Nanobody variants against a DUF1830 domain-containing protein

Target, a DUF1830 domain-containing protein from Hyellaceae: MSAAPPIPQATSAILCHYDNSTPTKQLVRLVNSDRSSWEKTLFPEQKISFPEIPEGRLEIYLERKGKRVLEKVVYCYALKASN

Starting nanobody (numbered sequentially, not by an antibody scheme): QVQLQESGGGLVQAGGSLRLSCAASGGFFSIFGMAWFRQAPGKAREFAAGISRDGSNTDYEDSVKGRFTISRDNAKNTMYLQMNSLKPEDTAVYYCAADVTIDNDIGTRPEDYPYWGKGTQVTVSS

Structure prediction before any mutation:
Amino acid sequence: MSAAPPIPQATSAILCHYDNSTPTKQLVRLVNSDRSSWEKTLFPEQKISFPEIPEGRLEIYLERKGKRVLEKVVYCYALKASN
Amino acid sequence: QVQLQESGGGLVQAGGSLRLSCAASGGFFSIFGMAWFRQAPGKAREFAAGISRDGSNTDYEDSVKGRFTISRDNAKNTMYLQMNSLKPEDTAVYYCAADVTIDNDIGTRPEDYPYWGKGTQVTVSS
Repeated sequence: MSAAPPIPQATSAILCHYDNSTPTKQLVRLVNSDRSSWEKTLFPEQKISFPEIPEGRLEIYLERKGKRVLEKVVYCYALKASN
Repeated sequence: QVQLQESGGGLVQAGGSLRLSCAASGGFFSIFGMAWFRQAPGKAREFAAGISRDGSNTDYEDSVKGRFTISRDNAKNTMYLQMNSLKPEDTAVYYCAADVTIDNDIGTRPEDYPYWGKGTQVTVSS
């Protein structure tokens, strides 16, 4: 019991996929419970895979005149990996 | 939640060897690019070695090249750092770090990595 610090409690995470299928560069930000895990720039047709709970969100930003503008939000349950 | 746990640190005489391990939780280890950083007393956390998610690319800080070998075993969700020919200047806290990558490039800055372990102390005595 006490010797299990590496044993995780993250049991509900899923494998997510997102691709930027637009002709525009996107700034993509992963958010859960008001915390950002990371941000990545995705050029057209680039893809990213990541783990997150279904309730997490991917925020998609466009850059306009040096400022990022939130374009849309996609919940991670909609990004679950499928083939 | 991704959690990283280092082990294998300790006290060793100069010229000796240690092997560090970094165990990852959550079952997604194979999608992460991984790295070891180290922080000597009074200094910034600095890149030591990195490995791409499929293990095909590795990169090393010049001062450890030829002495340290990074590797990974995706079936065991574990990354390793074999440290040979240790020197007193290798004394530091060693941190495991992970990133979700778009490509196979290896980031060398701490800000490239969103996920971090708690660190393990390596002390090399002369």

Nothing was measured experimentally; all structures and binding effects were computational predictions.

The first mutant carried p.Phe28Leu in the binder's CDR1, and its predicted affinity was lower. Phe28 had rested against target Ala13, Ile14, Leu15 and Pro51, whereas the mutant could not be placed reliably. The smaller leucine perhaps covered this nonpolar patch less well. The starting design remained the reference, the best design so far, on which each mutant was built and judged.

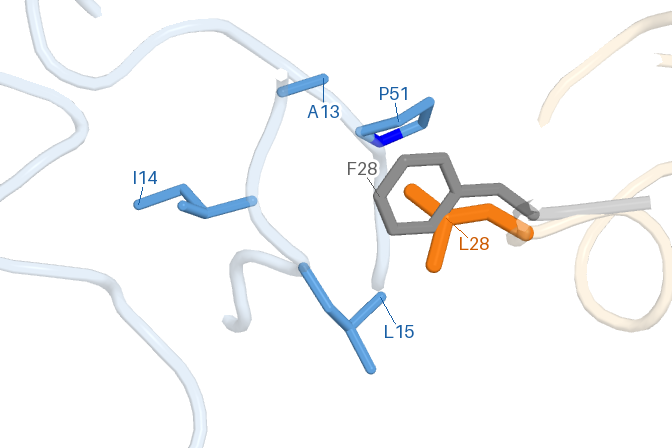
Binder p.Phe28Leu, with the old side chain gray, the new one orange, and target Ala13, Ile14, Leu15 and Pro51 blue. Each close-up shows one of several predicted models, with close polar atoms joined by dashes; a bond that most other predictions lack is treated as absent in the text.

Combining p.Ile31Phe, p.Phe32Met and p.Pro114Glu was predicted to be deleterious. In the reference, binder Ile31 had touched target Leu15 and Phe50, Phe32 had met target Pro51, and Pro114 had lain against target Trp38. No trustworthy pose emerged to show which of these nonpolar contacts had suffered.

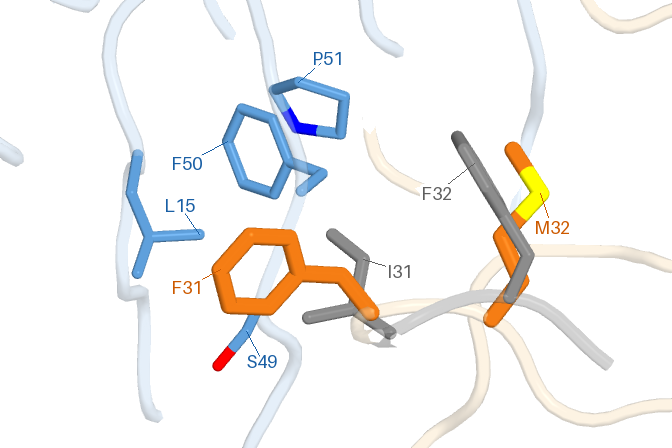
Binder p.Ile31Phe and p.Phe32Met beside target Leu15, Ser49, Phe50 and Pro51.

The CDR2 replacement p.Arg53Ser was superior by the score and entered the reference. Neither side chain contacted the target consistently, although the backbone of binder Asp112 gained a hydrogen bond to target Lys40. The effect was presumably indirect.

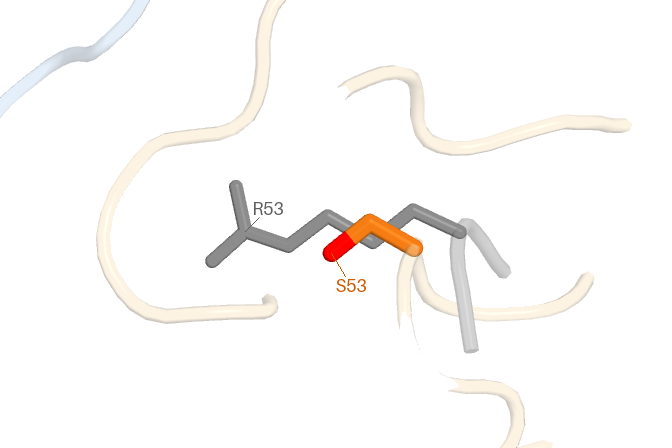
Binder p.Arg53Ser, with no target residue near enough to draw.

With p.Ile31Thr and p.Asp99Glu, predicted affinity was higher, and both were carried forward. Binder Thr31 kept target Leu15 but gave up isoleucine's contacts with target Phe50 and Pro51, while Glu99 preserved the salt bridge to target Lys40. The backbone of binder Val100 gained a hydrogen bond to that lysine, and binder Asp103 picked up target Gln46 and a backbone pairing with target Lys47. CDR3 may have settled more closely, but neither replacement was tested alone.

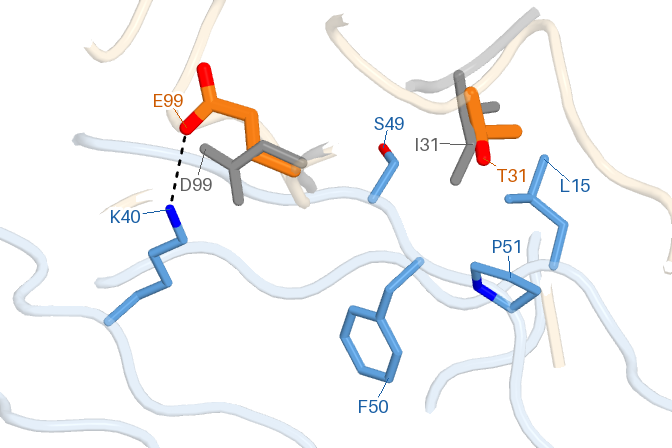
Binder p.Ile31Thr and p.Asp99Glu with target Leu15, Lys40, Phe50 and Pro51.

The mutant with p.Val100Ile and p.Pro114Phe was predicted to bind worse. Binder position 100 still met target Trp38, Ile48 and Phe50 and kept its backbone bond to target Lys40, and position 114 still lay on the tryptophan. The added bulk found no new partners and may have crowded the site.

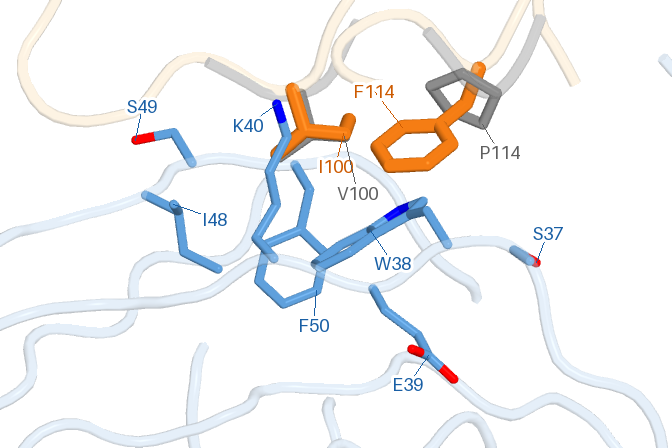
Binder p.Val100Ile and p.Pro114Phe near target Trp38, Lys40, Ile48 and Phe50.

Pairing p.Asp112Met with p.Pro114Leu was inferior by the score. Binder Leu114 retained the contact with target Trp38, but Met112 only grazed target Lys40, to which the Asp112 backbone had been hydrogen-bonded. Losing that bond, and a negative charge near the lysine, was a plausible cause.

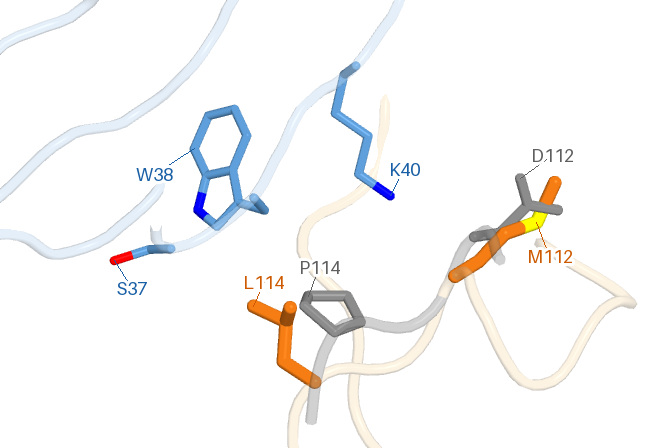
Binder p.Pro114Leu and p.Asp112Met with target Ser37, Trp38 and Lys40.

For p.Tyr115Asp, predicted affinity was lower. Binder Tyr115 had only brushed target Ser37 and Trp38, and aspartate made no lasting contact. The bond from the binder's Val100 backbone to target Lys40 also disappeared, suggesting that the ring helped to position CDR3.

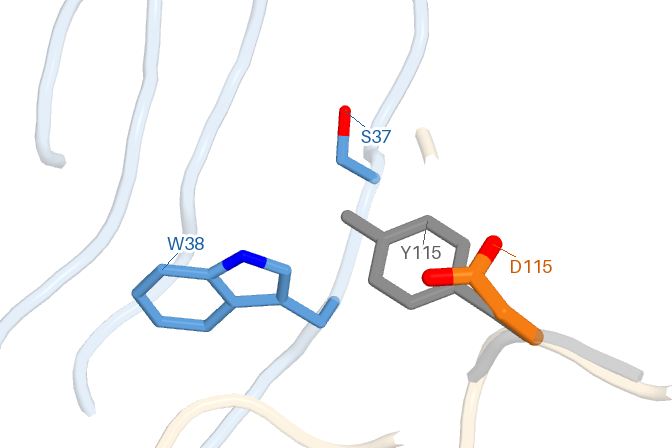
Binder p.Tyr115Asp beside target Ser37 and Trp38.

The replacement p.Thr101Tyr was predicted to be deleterious. Both side chains merely skimmed target Lys47, Ile48 and Ser49, but binder Asp103 lost its contact with target Gln46 and a hydrogen bond to the target's Lys47 backbone. The large ring probably disturbed the adjoining loop.

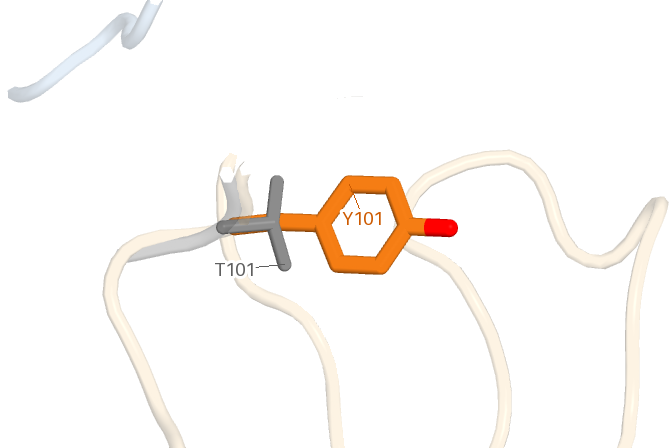
Binder p.Thr101Tyr, with no target residue within drawing range.

A mutant combining p.Thr31Ile, p.Glu99Asp and p.Pro114Val was predicted to bind worse. Binder Ile31 recovered target Phe50 and Pro51, Asp99 kept the salt bridge, and Val114 took over proline's contact with target Trp38. However, binder Val100 lost target Ile48 and its backbone bond to target Lys40, which may have outweighed the contacts regained in CDR1.

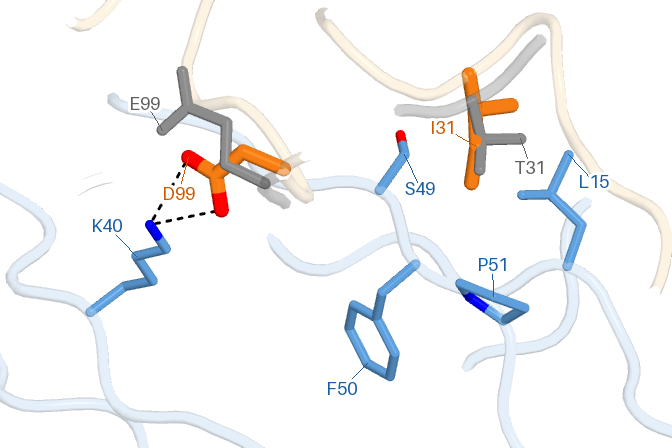
Binder p.Thr31Ile and p.Glu99Asp with target Leu15, Lys40, Phe50 and Pro51.

With p.Asp103Ser alone, predicted affinity was much lower. Binder Asp103 had leaned on target Gln46 and hydrogen-bonded to the backbone of target Lys47 through both its own backbone and its side chain. Serine hardly reached the lysine, and was apparently a poor substitute for the carboxylate in holding the loop against this strand.

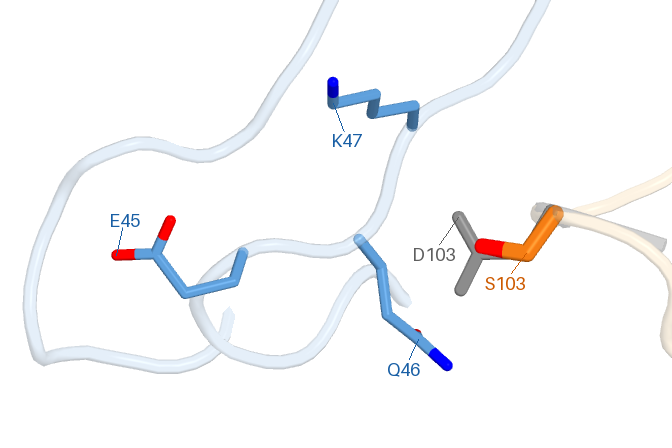
Binder p.Asp103Ser next to target Glu45, Gln46 and Lys47.

Together, p.Glu99Gln, p.Val100Tyr and p.Ile102Ser were far inferior by the score. The mutant had no dependable pose. It removed the charge paired with target Lys40, enlarged the residue facing target Trp38, Ile48 and Phe50, and discarded an isoleucine that had touched target Lys40, Leu42, Gln46 and Ile48. Any of these could have been responsible.

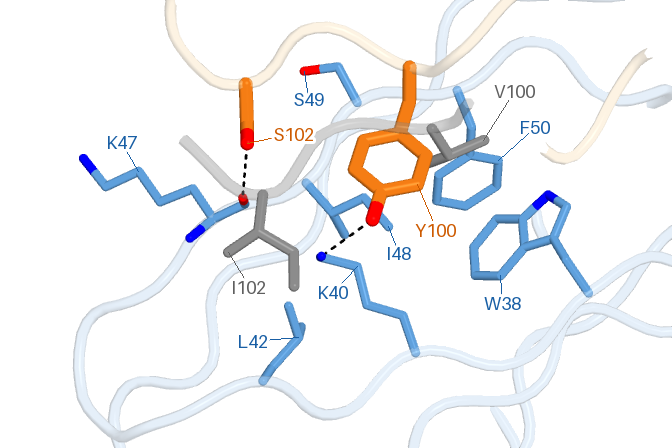
Binder p.Val100Tyr and p.Ile102Ser among target Trp38, Lys40, Leu42, Ile48 and Phe50.

The set p.Ser52Asn, p.Glu99Asp and p.Pro114Val was predicted to be deleterious. Binder position 52 had no stable contact before or after, and positions 99 and 114 kept target Lys40 and Trp38, respectively. Binder Val100 exchanged its backbone hydrogen bond to the lysine for simple packing, possibly an unfavorable trade.

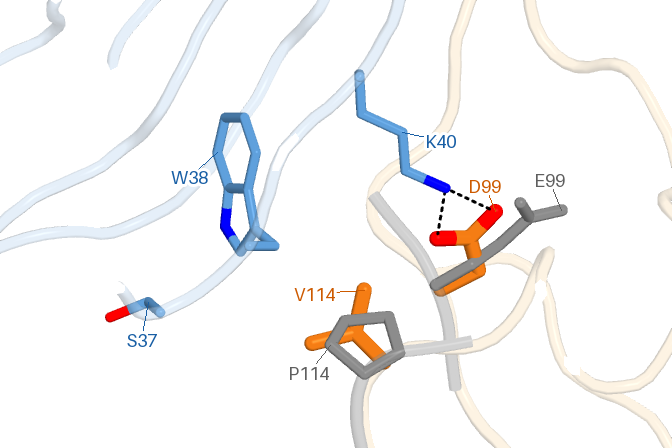
Binder p.Pro114Val and p.Glu99Asp with target Ser37, Trp38 and Lys40.

The mutant bearing p.Phe28Met, p.Ile102Leu and p.Asp112Asn was predicted to bind much worse. Its placement was too uncertain to assign contacts. Although chemically mild, the replacements altered residues that had engaged the target's Leu15 patch, Ile48 and Lys40, so exact shape or charge seemed to matter at one or more of these sites.

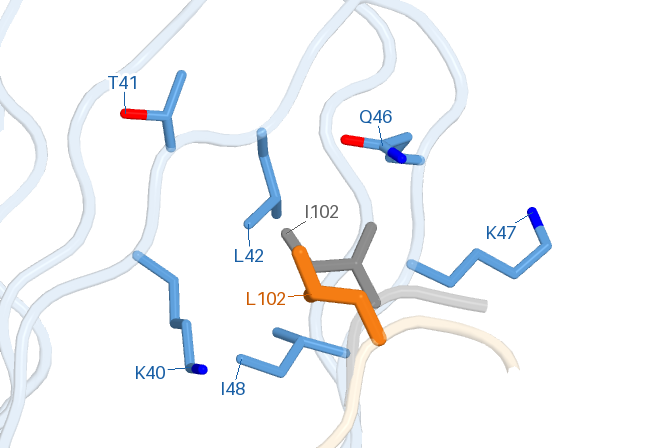
Binder p.Ile102Leu near target Lys40, Leu42, Gln46 and Ile48.

For p.Val100Phe with p.Tyr115Arg, predicted affinity was much lower. Binder Phe100 kept valine's nonpolar partners and added target Pro51, but lost the backbone bond to target Lys40. Binder Arg115 hydrogen-bonded to target Ser37, which tyrosine had only brushed. The new contacts perhaps failed to offset a displaced backbone or the missing tyrosine ring.

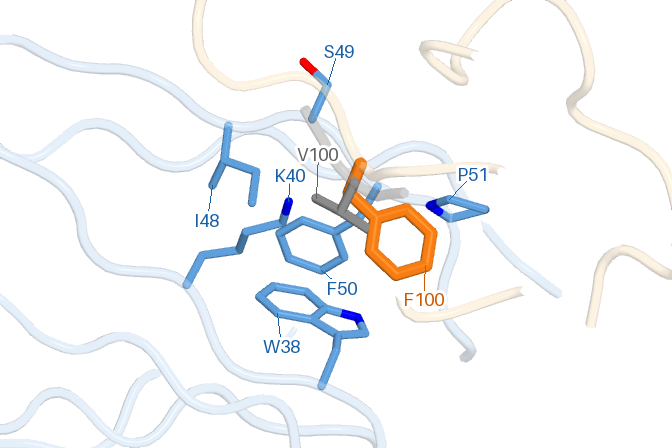
Binder p.Val100Phe with target Trp38, Lys40, Ile48, Phe50 and Pro51.

A mutant combining p.Glu99Asp, p.Arg109Glu and p.Pro114Val was predicted to bind better and became the reference. Binder Asp99 kept the salt bridge, Val114 touched target Lys40 as well as Trp38, and position 109 had no persistent contact in either form. The pose moved: binder Val2 reached target Pro51, Val100 paired backbones with target Ser49, and Thr101 hydrogen-bonded to target Lys40. In exchange, binder Val100 lost its bond to that lysine and Ile102 left target Lys40 and Leu42.

The same replacements at 99 and 114 had appeared in two inferior mutants, which pointed to p.Arg109Glu, perhaps acting through charge or loop shape. It was never tested alone, however, so the gain could be assigned only to the combination.

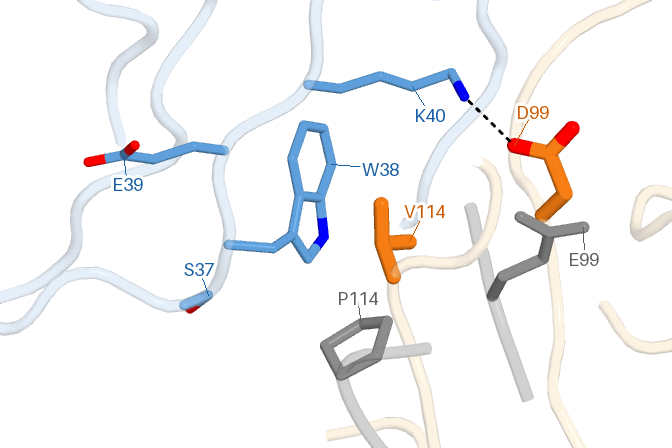
Binder p.Pro114Val and p.Glu99Asp beside target Ser37, Trp38, Glu39 and Lys40.

The replacement p.Val114Lys was predicted to be strongly deleterious. Where valine had met target Trp38 and Lys40, lysine lay against target Ser37 and bonded to its backbone. The pose shifted, undoing the newly gained interactions of binder Val2, Val100 and Thr101, while Ile102 returned to target Lys40, Leu42 and Gln46. A long cationic side chain probably fitted poorly beside the target's lysine.

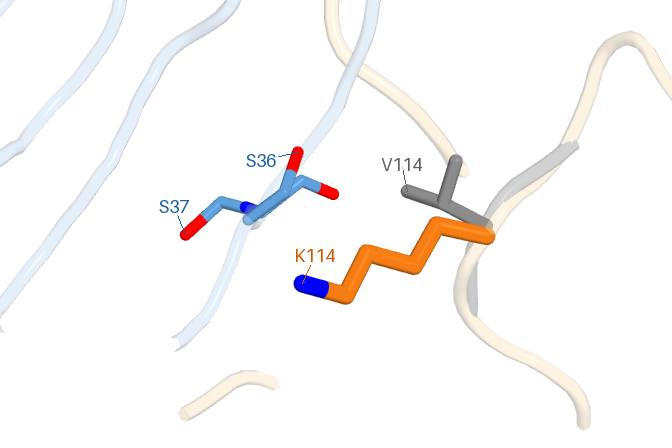
Binder p.Val114Lys near target Ser36 and Ser37, with the old binder laid onto the new pose.

The p.Tyr115His mutant was far inferior by the score. In this reference, binder Tyr115 both lay against target Trp38 and hydrogen-bonded to it, whereas histidine held no consistent contact. The pose moved, with the same gains and losses elsewhere as for p.Val114Lys, suggesting that both binder positions supported the reference arrangement.

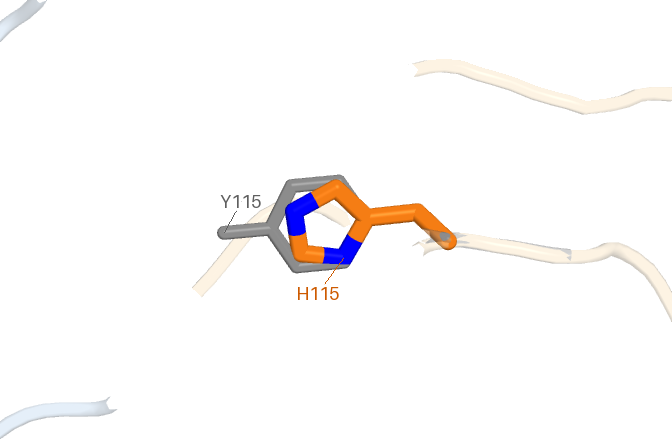
Binder p.Tyr115His, with the old binder laid onto the new pose and no target residue near enough to draw.

With p.Phe28Asp, p.Asp99Gln and p.Val100Lys, the nanobody was predicted to bind much worse. No reliable pose was obtained. Charges replaced side chains that had faced target Ile14, Leu15 and Pro51 and target Trp38, Ile48 and Phe50, and the acid paired with target Lys40 was removed. Burying charge is generally costly, but the individual effects could not be separated.

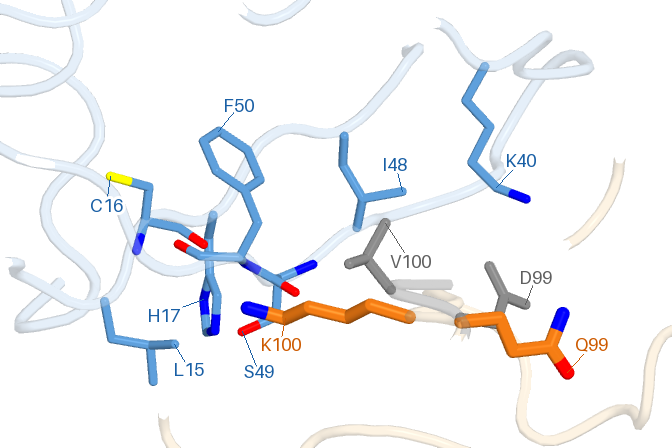
Binder p.Val100Lys and p.Asp99Gln laid onto the earlier design's pose, near target Leu15, Lys40, Ile48 and Phe50.

The best design overall was far superior to the start by the score. It carried p.Ile31Thr, p.Arg53Ser, p.Arg109Glu and p.Pro114Val, with position 99 back at aspartate, and its interface was modelled with confidence.

Final nanobody: QVQLQESGGGLVQAGGSLRLSCAASGGFFSTFGMAWFRQAPGKAREFAAGISSDGSNTDYEDSVKGRFTISRDNAKNTMYLQMNSLKPEDTAVYYCAADVTIDNDIGTEPEDYVYWGKGTQVTVSS

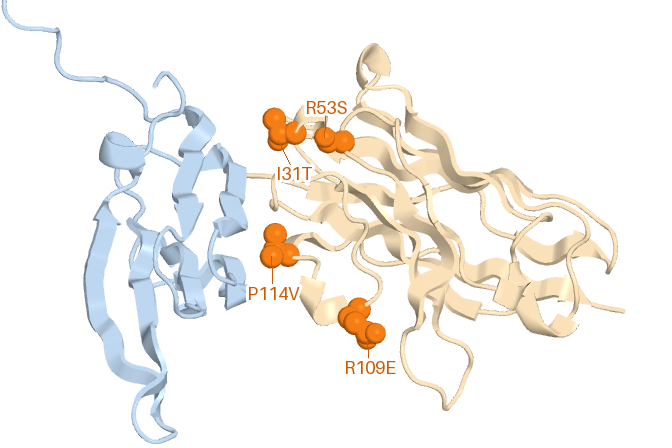
The final complex, with the target pale blue, the binder pale orange, and side chains that differ from the start as orange spheres.

Overall, the predictions favored a binder that covered two nonpolar areas and supplied polar partners for target Lys40. On the target's Ile14, Leu15 and Pro51, they preferred an aromatic residue at binder position 28, accompanied by Thr31, Phe32 and Val2. Around the target's Trp38, Ile48 and Phe50, they favored compact nonpolar side chains at binder positions 100 and 114 and tyrosine at 115. Target Lys40 was met by an acid at binder position 99, by Thr101 and by the Asp112 backbone, while binder Val100 and Ile102 paired backbones with the target strand at Ser49 and Lys47. Aspartate was strongly preferred to serine at binder position 103, at least in the earlier pose.

The predictions disfavored replacing binder Phe28 or Tyr115, a bulky ring at 101, and lysine at 114. Every mutant that enlarged binder Val100, replaced Ile102 or Asp112, or neutralized position 99 was also inferior by the score, though always alongside other replacements. Two of the three predicted gains removed a binder arginine that made no stable target contact, so positions outside the interface appeared to matter too.